# Side-chain replacements in a nanobody designed against a YdhG-like protein

The target was a YdhG-like domain-containing protein from Lactobacillaceae. Its site comprised strands bearing methionine, tyrosine and glutamine side chains, together with neighbouring loops and the edge of a helix.

Target sequence: MTVIEQYIADQPAERQARLNELYVLLKAELPNAQEKISYGMPTFYGQRNIIHFANMKHHTGLYPGAEPIALMQTELSDFHTSKGAIQLPLDKPLPVDLIKKIAQLALVREQR

Starting nanobody (VHH, 119 residues): EVQLVESGGGVVQPGRSLRLSCAASGFTFSSYFMSWVRQAPGKGLEWIGDIDPFESTSYNPSLKSLVTISRDDSTNTLYLQMNSLRAEDTAIYYCAKLNVAGGRTYDLWGKGTLVTVSS

Folding the sequences together gives this model.
Amino acid sequence: MTVIEQYIADQPAERQARLNELYVLLKAELPNAQEKISYGMPTFYGQRNIIHFANMKHHTGLYPGAEPIALMQTELSDFHTSKGAIQLPLDKPLPVDLIKKIAQLALVREQR
Amino acid sequence: EVQLVESGGGVVQPGRSLRLSCAASGFTFSSYFMSWVRQAPGKGLEWIGDIDPFESTSYNPSLKSLVTISRDDSTNTLYLQMNSLRAEDTAIYYCAKLNVAGGRTYDLWGKGTLVTVSS
């Protein structure tokens, strides 16, 4: 098991399927990225950190950093965001196409 | 030494606002999730909210409109702003270091600061 797979296995059972869906999606978009825990969160990284995610009490947290969020401001208008974080509500499906775009923008920033 | 020290508690009138502070020392404050939790007299612990290293916040739904959590990583300080205080908000208020890596656990607690809401 990778360190991220172990993190997911340690979460409440009702959260594991969603977290695994997010993990698989990010892994497919970031096939050359390595995995670690940073800030207490699952992290994909290359030479630098690309993107984090985590199980929160009332949402799934996605952490691409400030630049991807600023670039996708219009598409993120229905989500609660901070400079570096997106809150994905538990009562809605994961926004797959949006997550793919966010992951690619985070990868481009990391590679510069 | 690793510690969290809350301050700003006291006696306030109903309807007023109060801001609590939590000074962190002995660890890299900017790298950790932090929480505010309170305990009213004779009651259990009540989670108020979390803030992460990227300043994303989430709140107890029953308190969401009344509280705001913020952090200043340059001064290693966590804040809780409380508005429209009521007698039921009388409690000891704790800040805590939240570990999200192995589920939700609090691995460091402050001593607490007492807030009494009384006319």

All structures were computed, and every statement about binding rests on those models rather than on measurement. Residues are numbered sequentially along each chain, not by an antibody scheme.

In the starting model, binder F33 in CDR1 lay against target M41 and M56, and framework W47 against target K57 and H58. CDR2 met target Y39, M41, Y63, S82 and Q87, while CDR3 reached target G40 and K57. Each design was built on and compared with the current lead, initially the starting nanobody.

## 1. S56H

Binding after S56H was predicted to be far weaker. Binder S56, in CDR2, had formed a hydrogen bond with target Q87, whereas the histidine variant could not be placed reliably on the target. An imidazole ring may be too large to take over from the short serine side chain. The replacement was dropped.

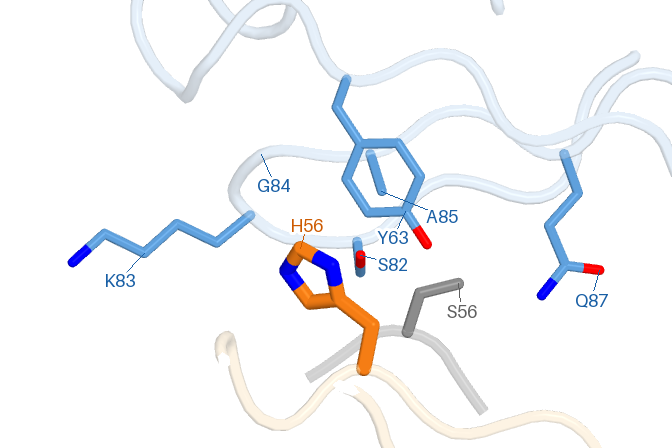
S56H, with the old side chain in gray, the new one in orange and target residues including Y63, S82 and Q87 in blue. Here and below, any dashes link polar atoms that lie close in one sampled model; the description keeps to bonds found in a majority of the models.

## 2. F54T/E55H/T57S

Against the current lead, F54T/E55H/T57S lost heavily in predicted binding. Within CDR2, F54 had rested against target Y39, M41 and Y63, E55 had grazed target S82, and the T57 backbone had hydrogen-bonded to target Q87. The variant gave no dependable complex and was discarded. Loss of the phenyl ring from a hydrophobic patch was a plausible cause, although it was not isolated here.

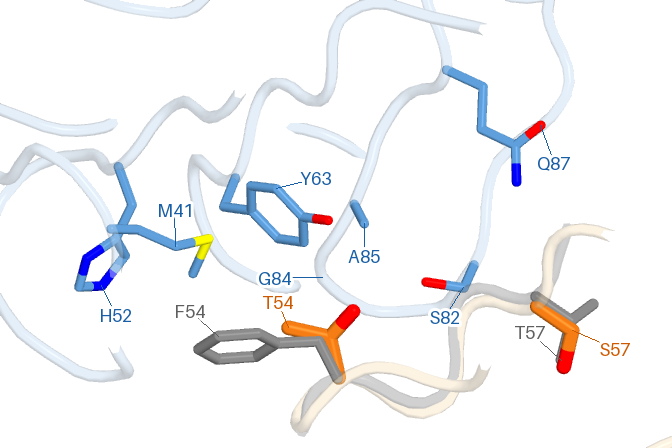
F54T and T57S, superimposed on the earlier pose, near target M41, Y63, S82 and Q87.

## 3. S31T/F33Y/S56N

S31T/F33Y/S56N pushed predicted binding sharply downward. In CDR1, S31 had brushed target Y39 and F33 had contacted target M41 and M56; in CDR2, S56 had bonded to target Q87. The new arrangement was uncertain, and the lead was kept. A hydroxyl added among methionines or a larger side chain at position 56 could each have been costly.

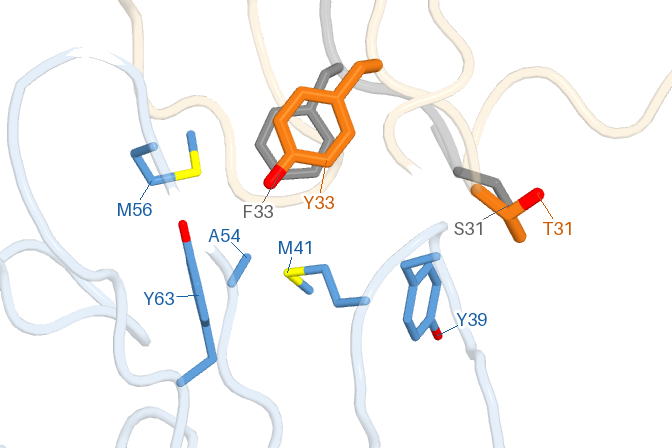
F33Y and S31T with target Y39, M41, M56 and Y63.

## 4. F33Y/A101Y/G103L

Under F33Y/A101Y/G103L, interaction with the target was predicted to be strongly disfavoured. Besides altering the ring that faced target M41 and M56, this design enlarged two CDR3 residues: A101, which had lain against target G40, and G103, which had skimmed target Q11. No reliable pose emerged, and the design was dropped. Crowding of a closely approaching loop was possible, but could not be separated from the effect of F33Y.

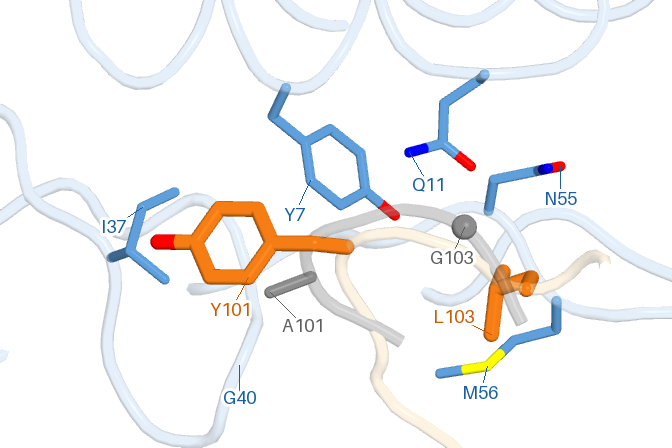
A101Y and G103L with target Y7, Q11, G40 and M56.

## 5. S31E/R104A

For S31E/R104A, the prediction was reduced binding. Binder E31 made fuller contact with target Y39 than serine had. In CDR3, R104 had leaned on target K57 despite their shared positive charge, while A104 made no persistent contact. Any relief from repulsion may have been outweighed by lost packing, though the glutamate could also have contributed. Neither replacement was kept.

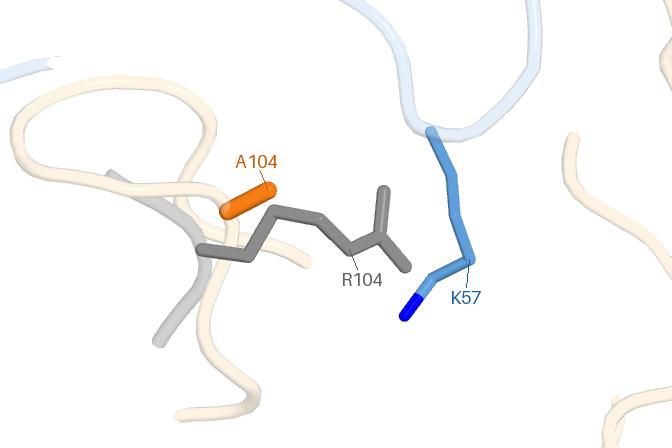
R104A beside target K57.

## 6. D52S/S56Q/T57H

Under D52S/S56Q/T57H, the modelled affinity moved downward. These CDR2 residues had supplied hydrogen bonds, from D52 to target Y63 and from S56 and the T57 backbone to target Q87. Such bonds depend closely on distance and angle, so changing side-chain lengths may have disrupted them. The variant's placement was too uncertain to confirm this, and the lead stood.

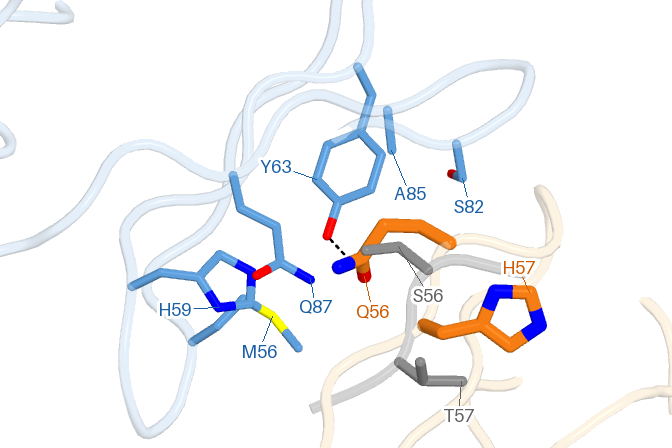
S56Q and T57H with target H59, Y63, S82 and Q87.

## 7. F54W

Binding after F54W was predicted to be weaker. Binder F54 had fitted against target Y39, M41 and Y63, with its backbone bonded to target S82; tryptophan yielded no well-defined complex. Because this single replacement preserved aromatic character, the result suggested that the patch was selective for ring size or shape. Phenylalanine was retained.

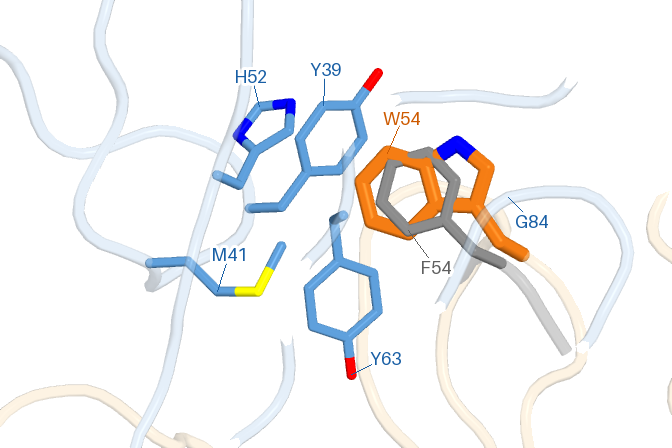
F54W with target Y39, M41, H52 and Y63.

## 8. S31D/R104Y

Against the current lead, S31D/R104Y won on predicted binding. Binder D31, like the serine before it, only grazed target Y39. Binder Y104 kept the contact with target K57, without the like charge of arginine, and also reached target M56. A neutral side chain large enough to pack seemed to suit this spot, consistent with the loss in the alanine-containing design, although neither replacement was tested alone. Both were carried into the new lead.

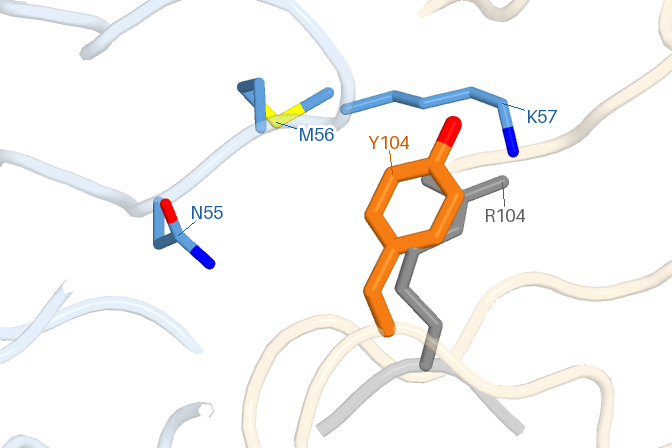
R104Y with target N55, M56 and K57.

## 9. D31F/E55K

D31F/E55K pushed computed binding downward. Binder F31 settled against target Y39 more fully than aspartate had, while neither glutamate nor lysine at CDR2 position 55 held a lasting contact. The contacts therefore did not explain the loss. Both replacements made the binder more positive, which might be unfavourable near target K57 and K83. The lead was unchanged.

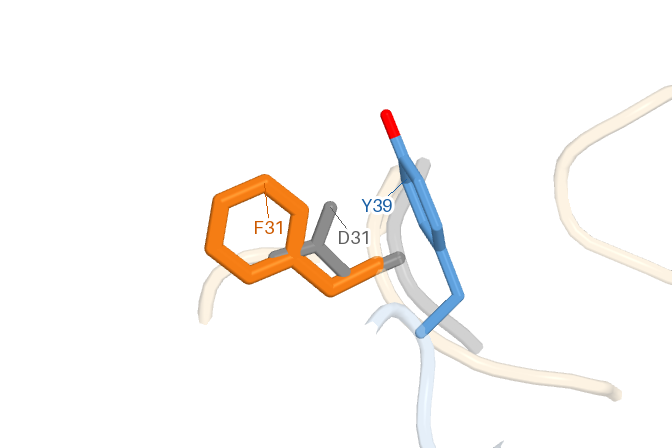
D31F beside target Y39.

## 10. S30V/D52Y/V100Y

With S30V/D52Y/V100Y, the interaction was expected to be strongly disfavoured. Binder S30 in CDR1 had lightly touched target Y39, and D52 had bonded to target Y63. In CDR3, V100 had sat against target G40 with its backbone bonded to target Q11. The variant lacked a trustworthy pose and was discarded. Either tyrosine might have been too bulky for these close contacts.

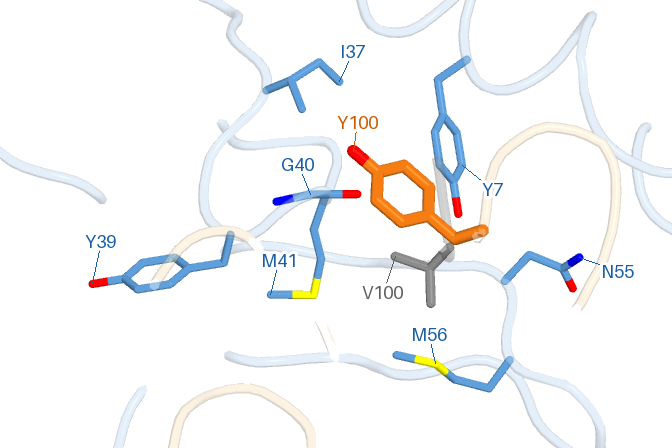
V100Y with target Y7, Y39, G40, M41 and M56.

## 11. Y32N

The prediction for Y32N was enhanced binding. Neither tyrosine nor asparagine at this CDR1 position contacted the target consistently, but the neighbouring binder D31 now rested against target Y39. The benefit was probably indirect, with the smaller residue perhaps letting the loop settle differently. Y32N was carried forward in the new lead.

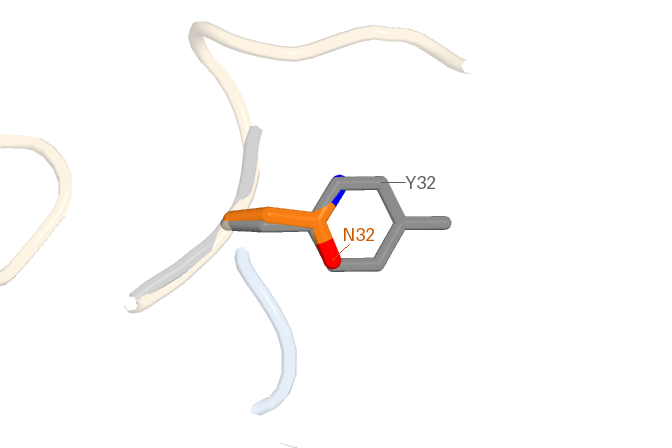
Y32N, with no target residue near enough to be drawn.

## 12. D52V/S56Y

Under D52V/S56Y, predicted affinity fell. Binder V52 lost the hydrogen bond to target Y63, and Y56 exchanged the bond to target Q87 for packing against Y63, G65, K83 and G84. The binder also shifted: its E55 formed a salt bridge with target K83, and its T57 and Y59 made backbone hydrogen bonds to target S82 and Q87, respectively.

Meanwhile, binder W47 left target K57 and H58, and binder F54 left target Y63. The new contacts apparently did not compensate for the original ones, and the design was dropped.

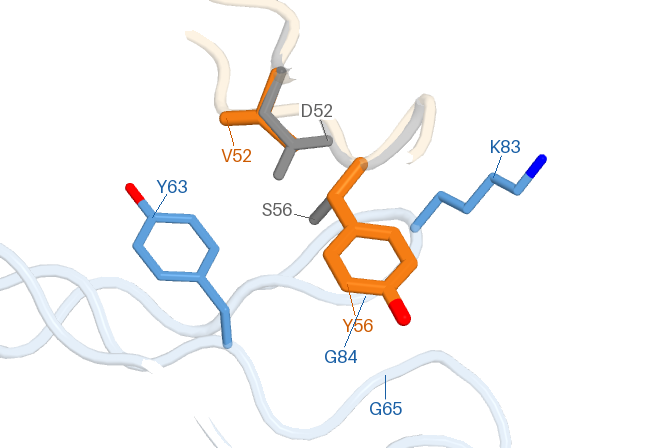
S56Y and D52V, with the old binder superimposed on the new pose, near target Y63, G65, K83 and G84.

## 13. P53L/G103H

Binding after P53L/G103H was computed to be weaker. In CDR2, L53 contacted target Y39 as proline had. In CDR3, H103 gained a hydrogen bond to the backbone of target D10 and lay against P12. However, binder F54 lost its contacts with target Y39 and M41. Removing the rigid proline next to it may have displaced the ring, though the histidine could not be excluded as a cause. Neither was kept.

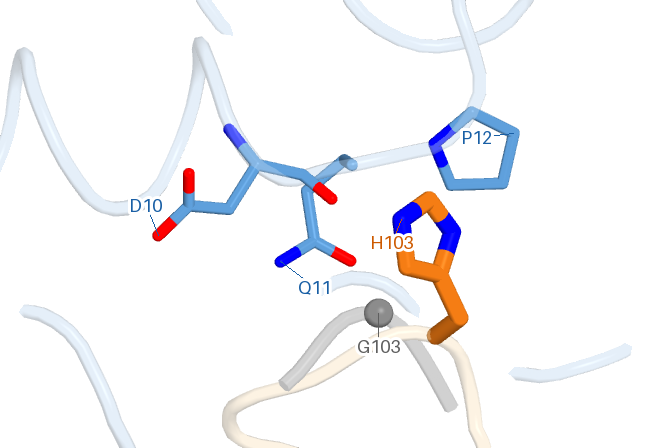
G103H with target D10, Q11 and P12.

## 14. F54L

Against the current lead, F54L lost on predicted binding. Leucine retained contact with target Y39 but not with M41 or Y63. Binder D31 also parted from target Y39, and binder S56 lost its bond to target Q87. Together with F54W, this suggested that phenylalanine both filled the patch and helped position nearby contacts. F54 stayed.

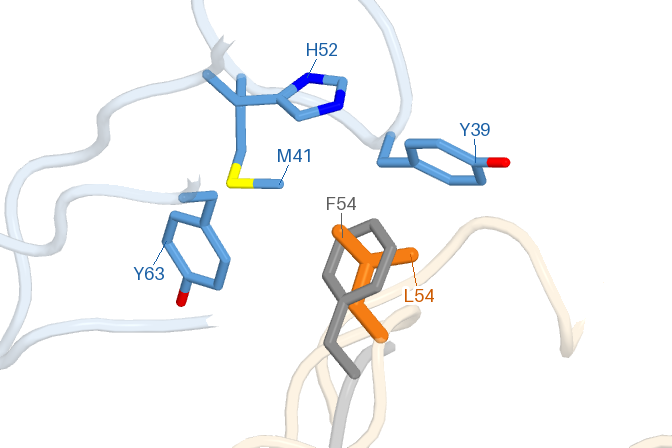
F54L with target Y39, M41, H52 and Y63.

## 15. G103A

G103A pushed modelled binding downward. Glycine had skimmed target D10, Q11 and P12, and alanine still brushed D10 and Q11. The backbone hydrogen bond from binder A101 to target Q11 gave way to one from binder G102. Even a methyl group thus appeared to alter the path of CDR3, perhaps because the loop relied on the backbone freedom of glycine. The replacement was dropped.

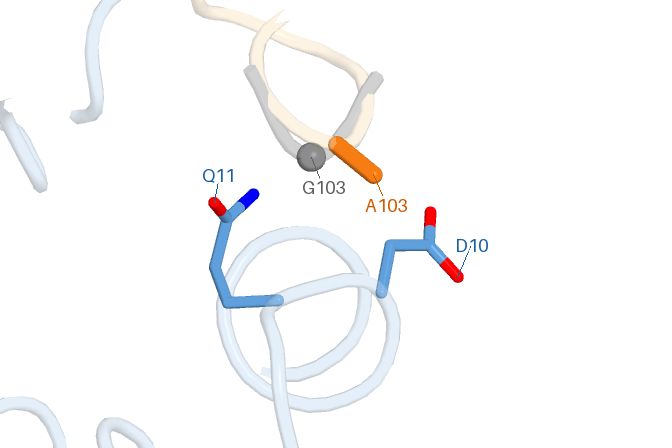
G103A with target D10 and Q11.

## 16. D31T

Under D31T, interaction with the target was predicted to be essentially unaffected. Threonine lay against target Y39 much as aspartate had, suggesting that this contact did not require a negative charge. The current lead, with D31, was retained.

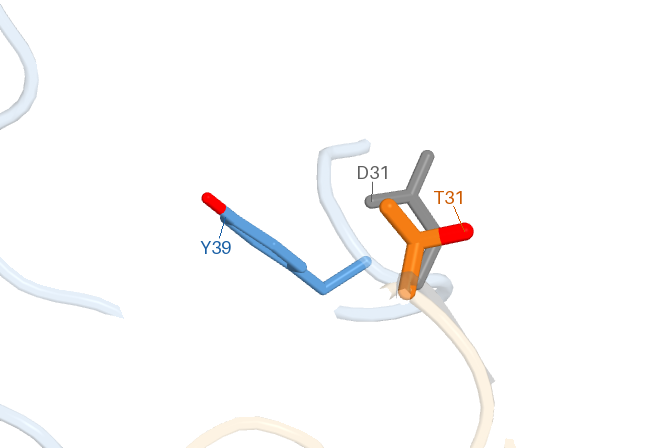
D31T beside target Y39.

## 17. D31T/A101S/Y104L

For D31T/A101S/Y104L, the prediction was improved binding. Binder T31 stayed against target Y39, and S101 preserved both the backbone bond to target Q11 and the contact with G40. Binder L104 contacted target N55 and M56, where tyrosine had contacted M56 and K57.

Since D31T alone had made little difference, the gain probably involved the CDR3 replacements. Leucine may have fitted the methionine surface better, but its contribution was not separated from that of serine. All three entered the new lead.

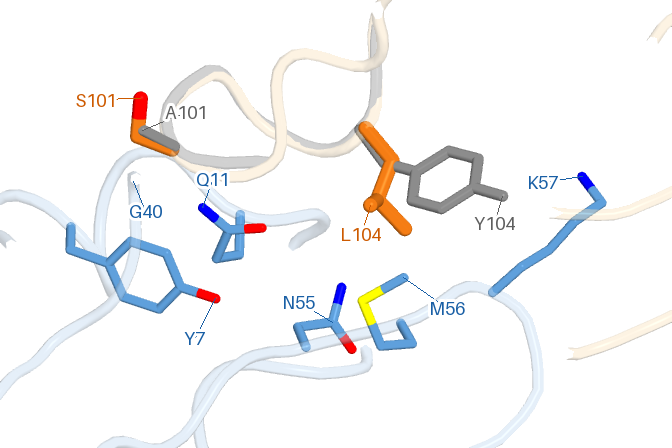
A101S and Y104L with target Q11, G40, N55, M56 and K57.

## 18. S58R

Under S58R, predicted affinity dropped steeply. Binder S58, in CDR2, had made only glancing contact with target H59 and Q87, yet the arginine variant could not be positioned with confidence. A long, positive side chain may have been crowded there or repelled by target K57. Light contact evidently did not guarantee tolerance of change, and serine was kept.

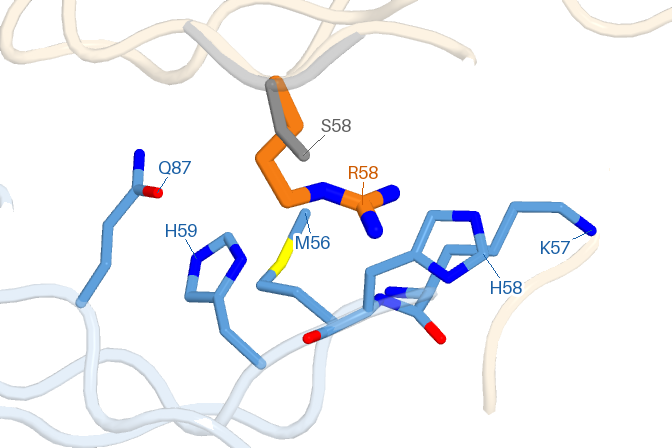
S58R, superimposed on the earlier pose, near target K57, H58, H59 and Q87.

## Final design and preferences of the site

Design 17 was the best overall. It differed from the starting nanobody by S31T/Y32N/A101S/R104L, had a confidently modelled interface and was predicted to bind far better.

Final sequence: EVQLVESGGGVVQPGRSLRLSCAASGFTFSTNFMSWVRQAPGKGLEWIGDIDPFESTSYNPSLKSLVTISRDDSTNTLYLQMNSLRAEDTAIYYCAKLNVSGGLTYDLWGKGTLVTVSS

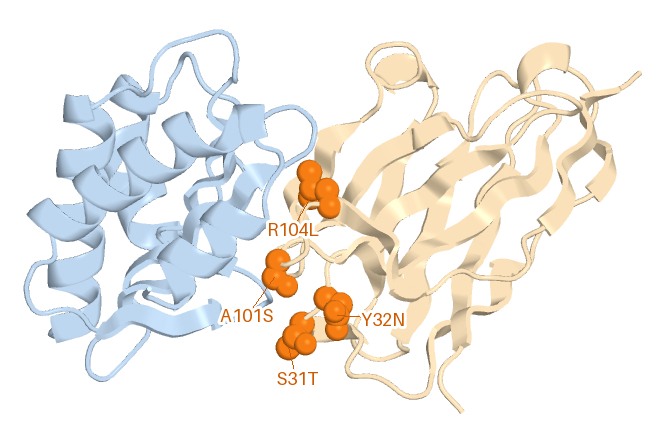
The whole final complex, with the target in pale blue, the binder in pale orange and side chains that differ from the start as orange spheres.

The predictions favoured preserving a hydrophobic centre: binder F33 against target M41 and M56, P53 against Y39, and F54 against Y39, M41 and Y63. Phenylalanine was preferred to both tryptophan and leucine at position 54. Around this centre they favoured short polar residues, with binder D52 bonded to target Y63, and S56 and the T57 backbone bonded to target Q87. In the final model, binder W47 also lay against target K57 and H58, binder D50 met target M56, and binder E55 formed a salt bridge with target K83.

The predicted gains came from CDR1 and CDR3. Asparagine was favoured over tyrosine at binder position 32, and either threonine or aspartate served at 31. The better designs carried an uncharged, sizeable side chain at 104, beside target M56. They also kept compact residues at 100 and 101, whose backbones bonded to target Q11, and glycine at 103.

The predictions argued against larger side chains at binder position 56, arginine at 58 and alanine at 103. Less certainly, because these changes came only in combinations, they argued against replacing F33, D52 or P53 and against tyrosine at 100 or 101. Designs that gained peripheral contacts while disturbing the packing of F54 were predicted to bind more weakly.